# Variants of a minibinder against a glyoxalase-family protein

The target is a glyoxalase/bleomycin resistance protein/dioxygenase from Chloroflexota.

Target sequence: MFTKIGTITIGVSDQDKALDFYVHKLGFEKVDDQPMSETERWLEIALPGTQTHIMLGLRGQSGGNATGMTGFVLHTDNIEETCATLKARGVTLTQELTTQPWGKWAQFADLDNNEFGIWAPAW

Starting binder sequence: SRKYEEVLEEMYDVGETFADTKMQYMVMKQQIGPSEELDAVFNGMEAEMIKILEVLKKLRDENQ

Folding the sequences together gives this model.
């Protein structure tokens, strides 16, 4: 049967600017970059050591038209350090880090207003 | 103890599940717009999840 979710898609307005943001601000790696059409390339990124790739697709084309909350929640071993690093790198935190009984929680946006949650245990 | 670790794993799972639910709730609000009634229901659910975690913390501490 199935073994993994191989690729998920995030819609962006400019593939070069998005690649730079995800690699240099968020710590992703470029894992594939191939010609696809006259206007768009097949561009995949991934977090180091993980199985799921993100395809950065152009909005209105392979990236679809969605914006706002992606439904994705990122985990980290040190959420305080991660949030401080993101802020120092100029990433917009759309929800500042809070601590709740269910965990520590923050939210951020990419250049195209795709928004993500960040979670870690509070214990 | 083994029970201590098992309770810790359940606490992690509960916290993670709530975080995922919160994200999906925000996605839903984005689609249908703001609603005081939905917010009240969601906040009630959060309060109940917190009670579950309070019980799990007690069980964890009883099995250290």
């Amino acid at each position: 049967m199935f073994t993994k979710i191989g690729t998920i898609t995030i819609g962006v307005s400019d593939q070069d600017k998005a690649l730079d943001f995800y690699v240099h601000k968020l710590g992703f790696e470029k894992v594939d970059d191939q010609p696809m059409s006259e206007t768009e390339r097949w561009l995949e990124i991934a977090l180091p050591g993980t199985q799921t790739h993100i395809m950065l697709g152009l909005r209105g084309q392979s990236g679809g038209n969605a914006t706002g909350m992606t439904g994705f929640v990122l985990h980290t071993d040190n959420i305080e350090e991660t949030c401080a690093t993101l802020k120092a790198r100029g990433v917009t935190l759309t929800q500042e880090l809070t601590t709740q009984p269910w965990g520590k929680w923050a939210q951020f946006a990419d250049l195209d207003n795709n928004e993500f949650g960040i979670w870690a245990p509070a214990w | 103890s083994r029970k201590y670790e098992e309770v810790l794993e359940e606490m992690y799972d509960v916290g993670e599940t709530f975080a995922d639910t919160k994200m999906q709730y925000m996605v839903m609000k984005q689609q249908i717009g703001p609603s005081e009634e939905l917010d009240a229901v969601f906040n009630g659910m959060e309060a109940e999840m917190i009670k579950i975690l309070e019980v799990l913390k007690k069980l964890r501490d009883e099995n250290q």

All structures and changes in binding described here are computed predictions, not measurements.

## Helix 1 and the target's strands

What happens when G15M and M23Q are made together in the binder's helix 1? Gly15 only grazes target Trp102, Trp119 and Trp123, while Met23 lies against target Met69, Gly71, Val73, Trp105 and Phe116.

The variant ranks far worse than the starting design, which remains the running best. No reliable bound structure emerges. A polar amide probably suits the greasy surroundings of Met23 poorly, and position 15 may lack room for a long side chain, but the two effects cannot be separated.

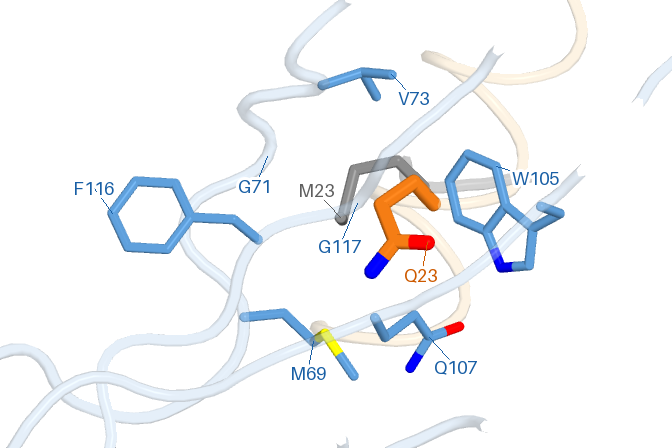
M23Q, laid onto the earlier design's pose near target Met69, Val73, Trp105 and Phe116, with the old side chain gray, the new one orange and target residues blue. In every panel, a dashed line is a polar contact in that particular model; the text follows the consensus of the predictions, so the two can differ.

How does A19L fare, enlarging a helix 1 alanine that sits among target Trp102, Trp105 and Trp119?

Predicted binding is reduced, and the binder cannot be placed with confidence. Leucine often packs well on aromatic rings, but it needs space, and alanine's methyl group may already fill what is available here.

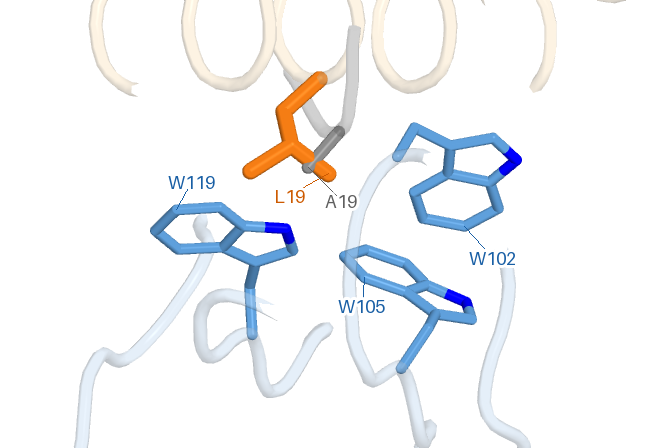
A19L beside target Trp102, Trp105 and Trp119.

What do G15E, Q30S and I50Y do in combination? Binder Gly15 skims the target's tryptophans, and Gln30 hydrogen-bonds to the backbone of target Thr67 and Met69 while resting on Gly68 and Met69. In helix 2, Ile50 touches target Pro101.

Predicted binding is greatly reduced, with no trustworthy pose to inspect. Glutamate could put a charge in a tight nonpolar space, serine may be too short to reach the loop backbone, and tyrosine could crowd the proline. Any of these might contribute.

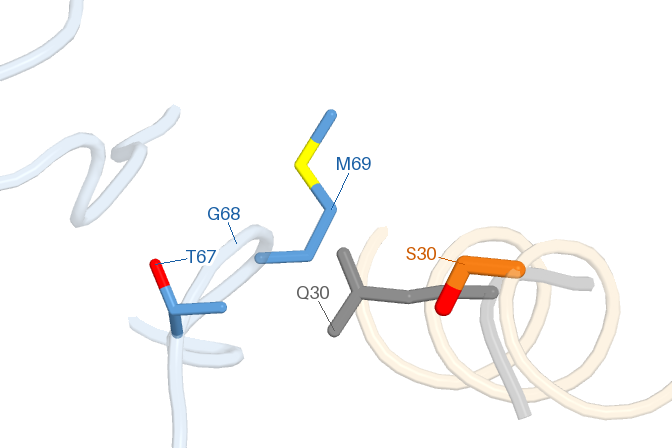
Q30S, laid onto the earlier design's pose, with target Thr67, Gly68 and Met69.

Where does Q24V with L53F rank? In helix 1, Gln24 hydrogen-bonds to the backbone of target Gly71, and in helix 2, Leu53 leans on target Trp102 and Trp123.

The pair ranks worse, and its placement is uncertain. A valine side chain cannot form that hydrogen bond, and phenylalanine may fit the tryptophans less comfortably than leucine, though neither change is tested alone.

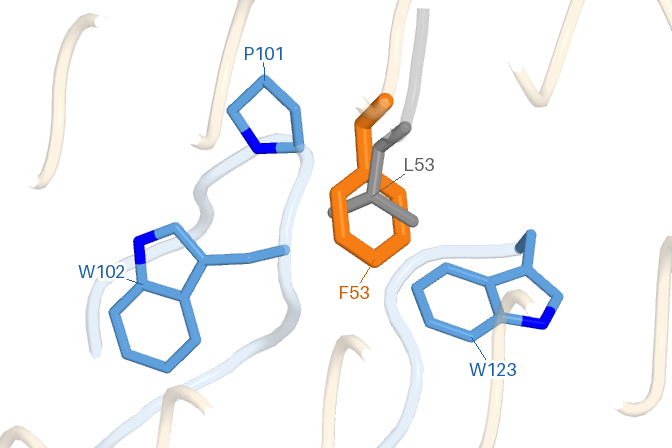
L53F near target Pro101, Trp102 and Trp123.

## Around target Met69 and Trp119

What is the effect of M26F, which puts a ring where helix 1's Met26 meets target Met69, Trp105 and Gln107?

Predicted binding is reduced, and no dependable arrangement of the complex results. Methionine can bend around its neighbours, whereas a broad, rigid ring may be hard to accommodate here.

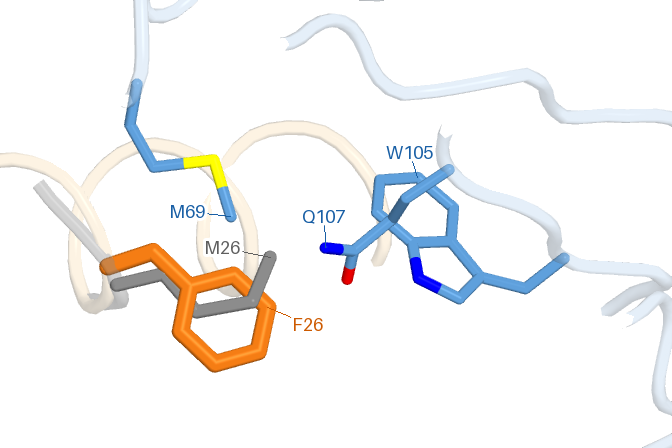
M26F with target Met69, Trp105 and Gln107.

And if M26F is joined by G15F and A19R? Binder Met26 adjoins target Met69, Trp105 and Gln107, while the binder's tiny Gly15 and Ala19 both face target Trp102 and Trp119.

This variant ranks far worse than the running best, still the starting design, and has no convincing pose. The drop exceeds that for M26F alone, suggesting a further cost from bulk at 15, bulk and charge at 19, or both.

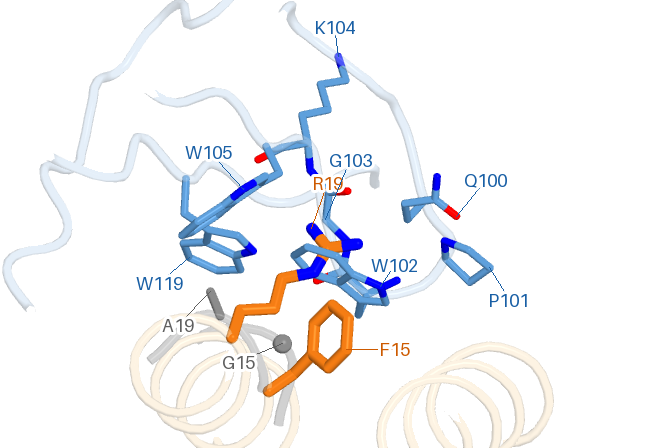
A19R and G15F, laid onto the earlier design's pose, near target Trp102, Trp105 and Trp119.

How does a branched side chain, M26L, compare with binder Met26 against target Met69, Trp105 and Gln107?

Predicted binding is improved, and this variant becomes the running best. Leu26 retains only the contact with target Met69. Binder Ala19 also parts from target Trp102, and binder Gln24 loses its hydrogen bond to target Gly71, so the contacts do not explain the gain. Leucine favors helices and has less flexibility to lose on binding than methionine, which may help without adding the bulk of a ring.

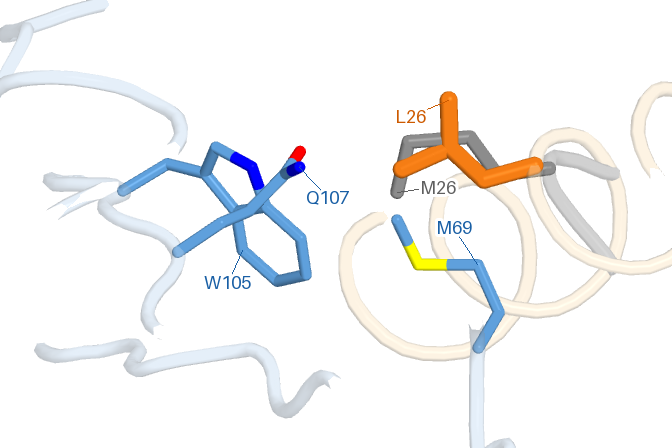
M26L alongside target Met69, Trp105 and Gln107.

With Leu26 in place, what follows from E16S and M49T? Glu16 in helix 1 lies against target His75 and Trp119, while Met49 in helix 2 has no lasting contact with the target.

The variant ranks far better, and both changes are carried forward. Ser16 touches target Trp119 but no longer His75, and Thr49 just brushes target Trp102. Removing a partly buried charge may lower the cost of shedding water at the interface, although the gain could also come from position 49.

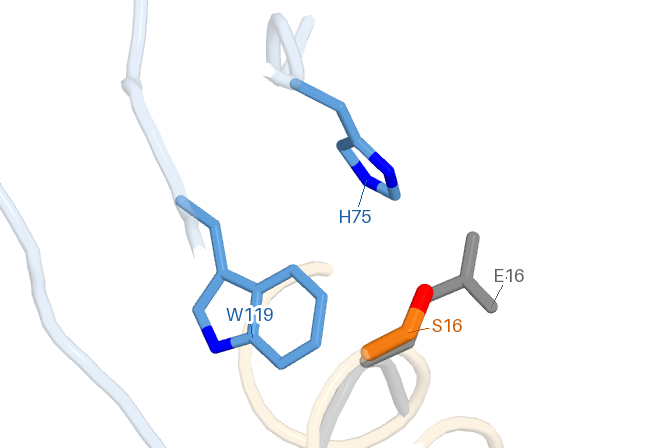
E16S next to target His75 and Trp119.

What does L26Y make of the site where binder Leu26 touches only target Met69?

It ranks worse, so leucine stays. Tyr26 reaches target Gln107 as well as Met69, yet the added contact brings no net benefit. Together with the phenylalanine result, this suggests that aromatic rings are the wrong shape for the position.

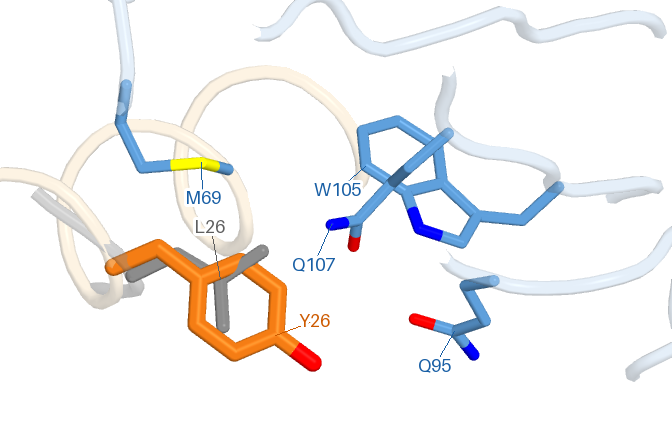
L26Y among target Met69, Gln95, Trp105 and Gln107.

## The target's hydrophobic surface

How does the patch formed by target Met69, Gly71, Val73, Trp105 and Phe116 respond to M23F, which replaces the binder methionine lying on it?

Predicted binding is sharply reduced. Phe23 keeps all those partners and adds target Phe72, Gln107, Glu115 and Gly117. Having more neighbours need not mean a better fit: the rigid ring probably crowds a surface that slender, flexible methionine can follow.

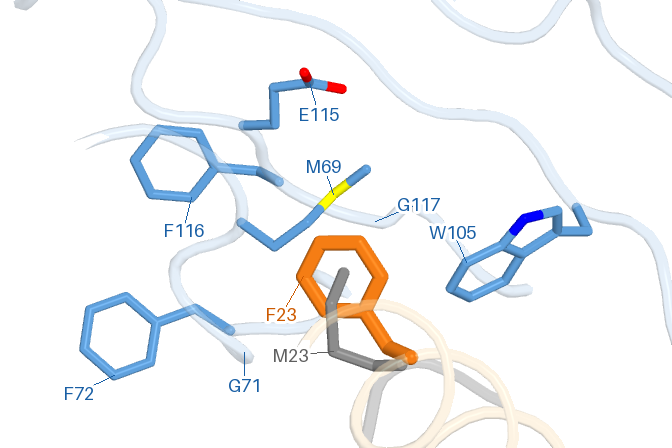
M23F amid target Met69, Phe72, Trp105, Glu115 and Phe116.

What comes of Y12M, K22W and V27F along helix 1? Tyr12 hydrogen-bonds to target His75 and rests on Trp119 and Pro121. Binder Lys22 lies along target Trp102 and Trp105, and binder Val27 meets target Met69.

The combination ranks far worse. Met12 gains target Trp123 but lacks the hydrogen bond, Trp22 holds only target Trp105, and Phe27 still meets target Met69. Binder Ala19 regains target Trp102. Losing the tyrosine's bond or the lysine's packing across both rings could matter, but no single change can be blamed.

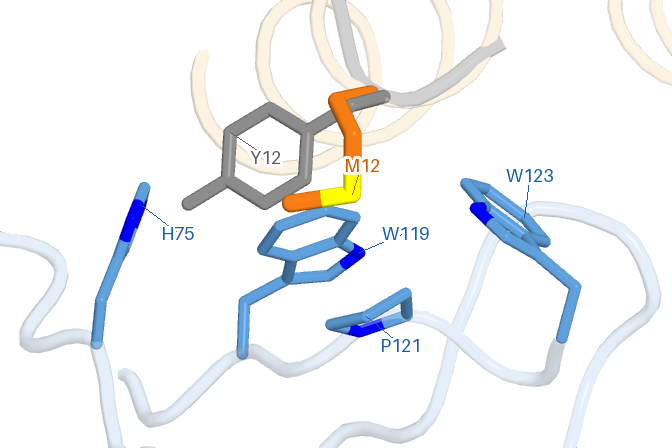
Y12M with target His75, Trp119, Pro121 and Trp123.

What if M23F is paired with L53F? Binder Met23 covers the patch around target Val73 and Phe116, while binder Leu53 contacts target Trp102 and Trp123.

Predicted binding is greatly reduced. Phe23 spreads onto target Phe72 and Gln107, and Phe53 adds target Pro101. Since M23F alone ranks far worse, it may well account for this result, and the larger ring at 53 does not rescue it.

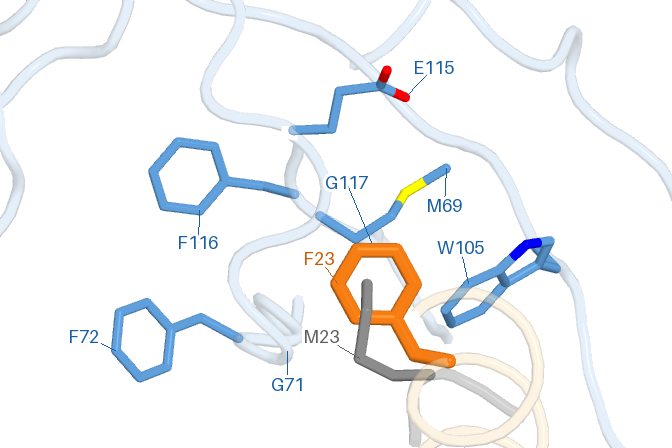
M23F in the paired variant, near target Met69, Phe72, Trp105 and Phe116.

## The two helices and the rim of the interface

What does adding a hydroxyl do in F42Y, at a helix 2 phenylalanine with no persistent target contact?

The variant ranks better, and Tyr42 joins the running best. It makes only glancing contact with target Trp102, too little to give a clear explanation. A more polar ring may simply suit the edge of the interface.

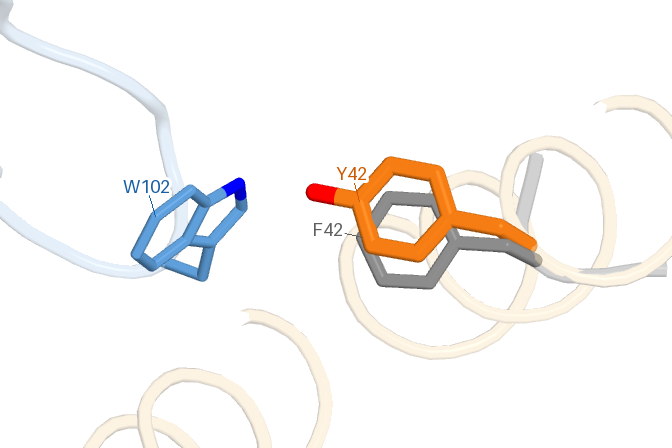
F42Y and target Trp102.

How do S16A, T21I and E37A fare together? Binder Ser16 rests against target Trp119, whereas Thr21 in helix 1 and Glu37 in helix 2 have no regular partner on the target.

Predicted binding is improved, and all three changes are kept. Ala16 still meets target Trp119, while Ile21 and Ala37 remain without stable contacts. Alanine offers the ring a nonpolar methyl group, and each new residue generally favors helices more than the one it replaces. Either effect could help, but their shares are unknown.

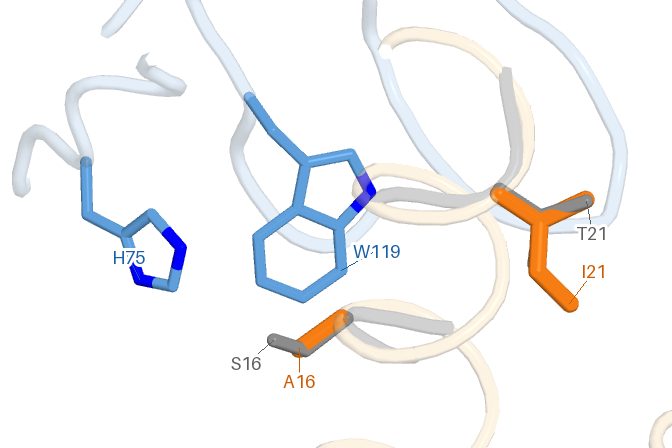
S16A and T21I, shown with target His75 and Trp119.

What happens with two aromatic changes, A16Y and E46W? Binder Ala16 touches target Trp119, and Glu46 in helix 2 both lies against target Trp102 and hydrogen-bonds to it.

This variant ranks far worse. Tyr16 reaches target His75 as well as Trp119, while binder Tyr12 loses its packing against that histidine. Trp46 contacts target Gln100 and Trp102 without the hydrogen bond. Competition between the tyrosines and the missing bond are both plausible costs.

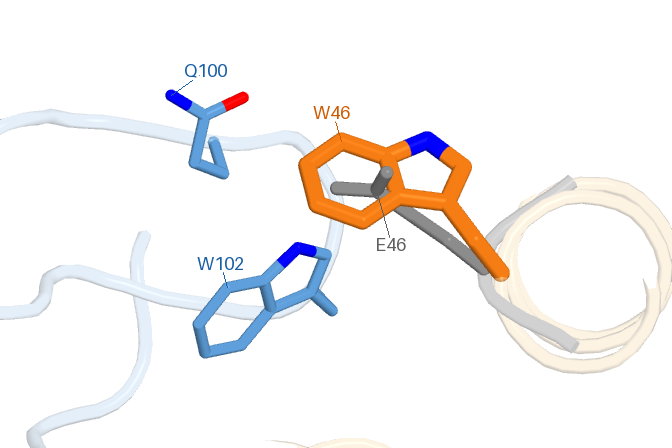
E46W beside target Gln100 and Trp102.

Where do Q31L and I50K leave the design? Gln31 in helix 1 makes no sustained target contact, and Ile50 in helix 2 sits on target Pro101.

Predicted binding is reduced. Leu31 finds no steady partner, Lys50 still touches the proline, and binder Ala19 regains target Trp102. These contacts reveal no obvious loss, though charged lysine may be a poorer match than isoleucine for proline's nonpolar ring.

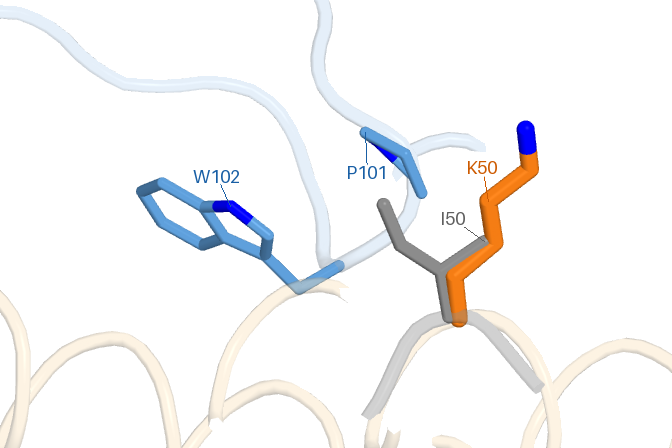
I50K near target Pro101 and Trp102.

What about two leucines, M23L and R60L? Binder Met23 occupies the patch that includes target Val73, Trp105 and Phe116, while Arg60 in helix 2 only skims target Trp123.

The pair ranks far worse. Leu23 gains target Phe72 but loses Phe116, Leu60 has no consistent contact, and binder Gln30 stops packing against target Met69. Shorter, branched leucine probably cannot match methionine's reach, although R60L may share the cost.

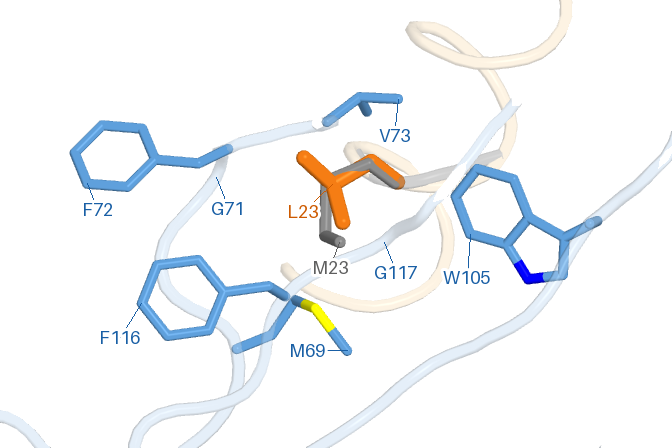
M23L among target Met69, Phe72, Val73, Trp105 and Phe116.

## The whole interface

The best design overall carries E16A, T21I, M26L, E37A, F42Y and M49T. It ranks far better than the start, and its interface is predicted with confidence.

Final binder sequence: SRKYEEVLEEMYDVGATFADIKMQYLVMKQQIGPSEALDAVYNGMEAETIKILEVLKKLRDENQ

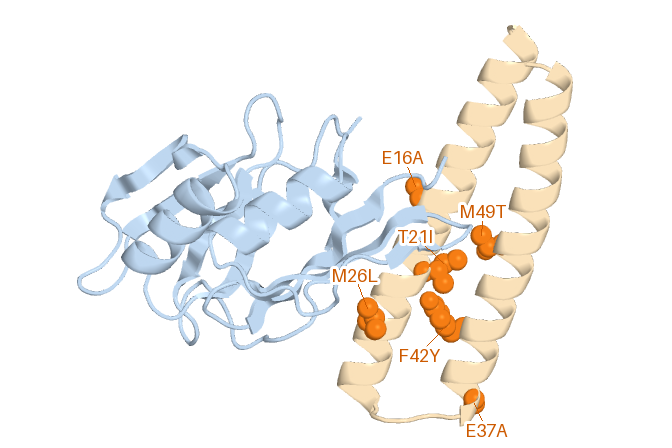
The final complex, with the target pale blue, the binder pale orange and side chains that differ from the start as orange spheres.

The predictions favor a helix that fits closely against the target's aromatic surface. Binder position 23 does best as methionine, flexible and nonpolar, reaching across target Met69, Val73, Trp105 and Phe116. Small residues are favored at binder positions 15, 16 and 19, opposite the tryptophans, and leucine at 26, beside target Met69. Single changes support these preferences at 19, 23 and 26, while the evidence at 15 and 16 comes from combinations.

Around this center, the best-ranked design keeps hydrogen bonds from Tyr12 to target His75, from Gln30 to the backbone of target Thr67 and Met69, and from Glu46 to target Trp102. The binder's Met11, Phe18, Lys22, Val27, Ile50 and Leu53 supply further packing, and tyrosine is preferred to phenylalanine at 42. The predictions argue against rings at 23 or 26 and leucine at 19, and less directly against bulk or charge at 15 and 16 or trading those hydrogen bonds for hydrophobic contact. On this target, they favor side chains that fit the available space over those that merely touch more residues.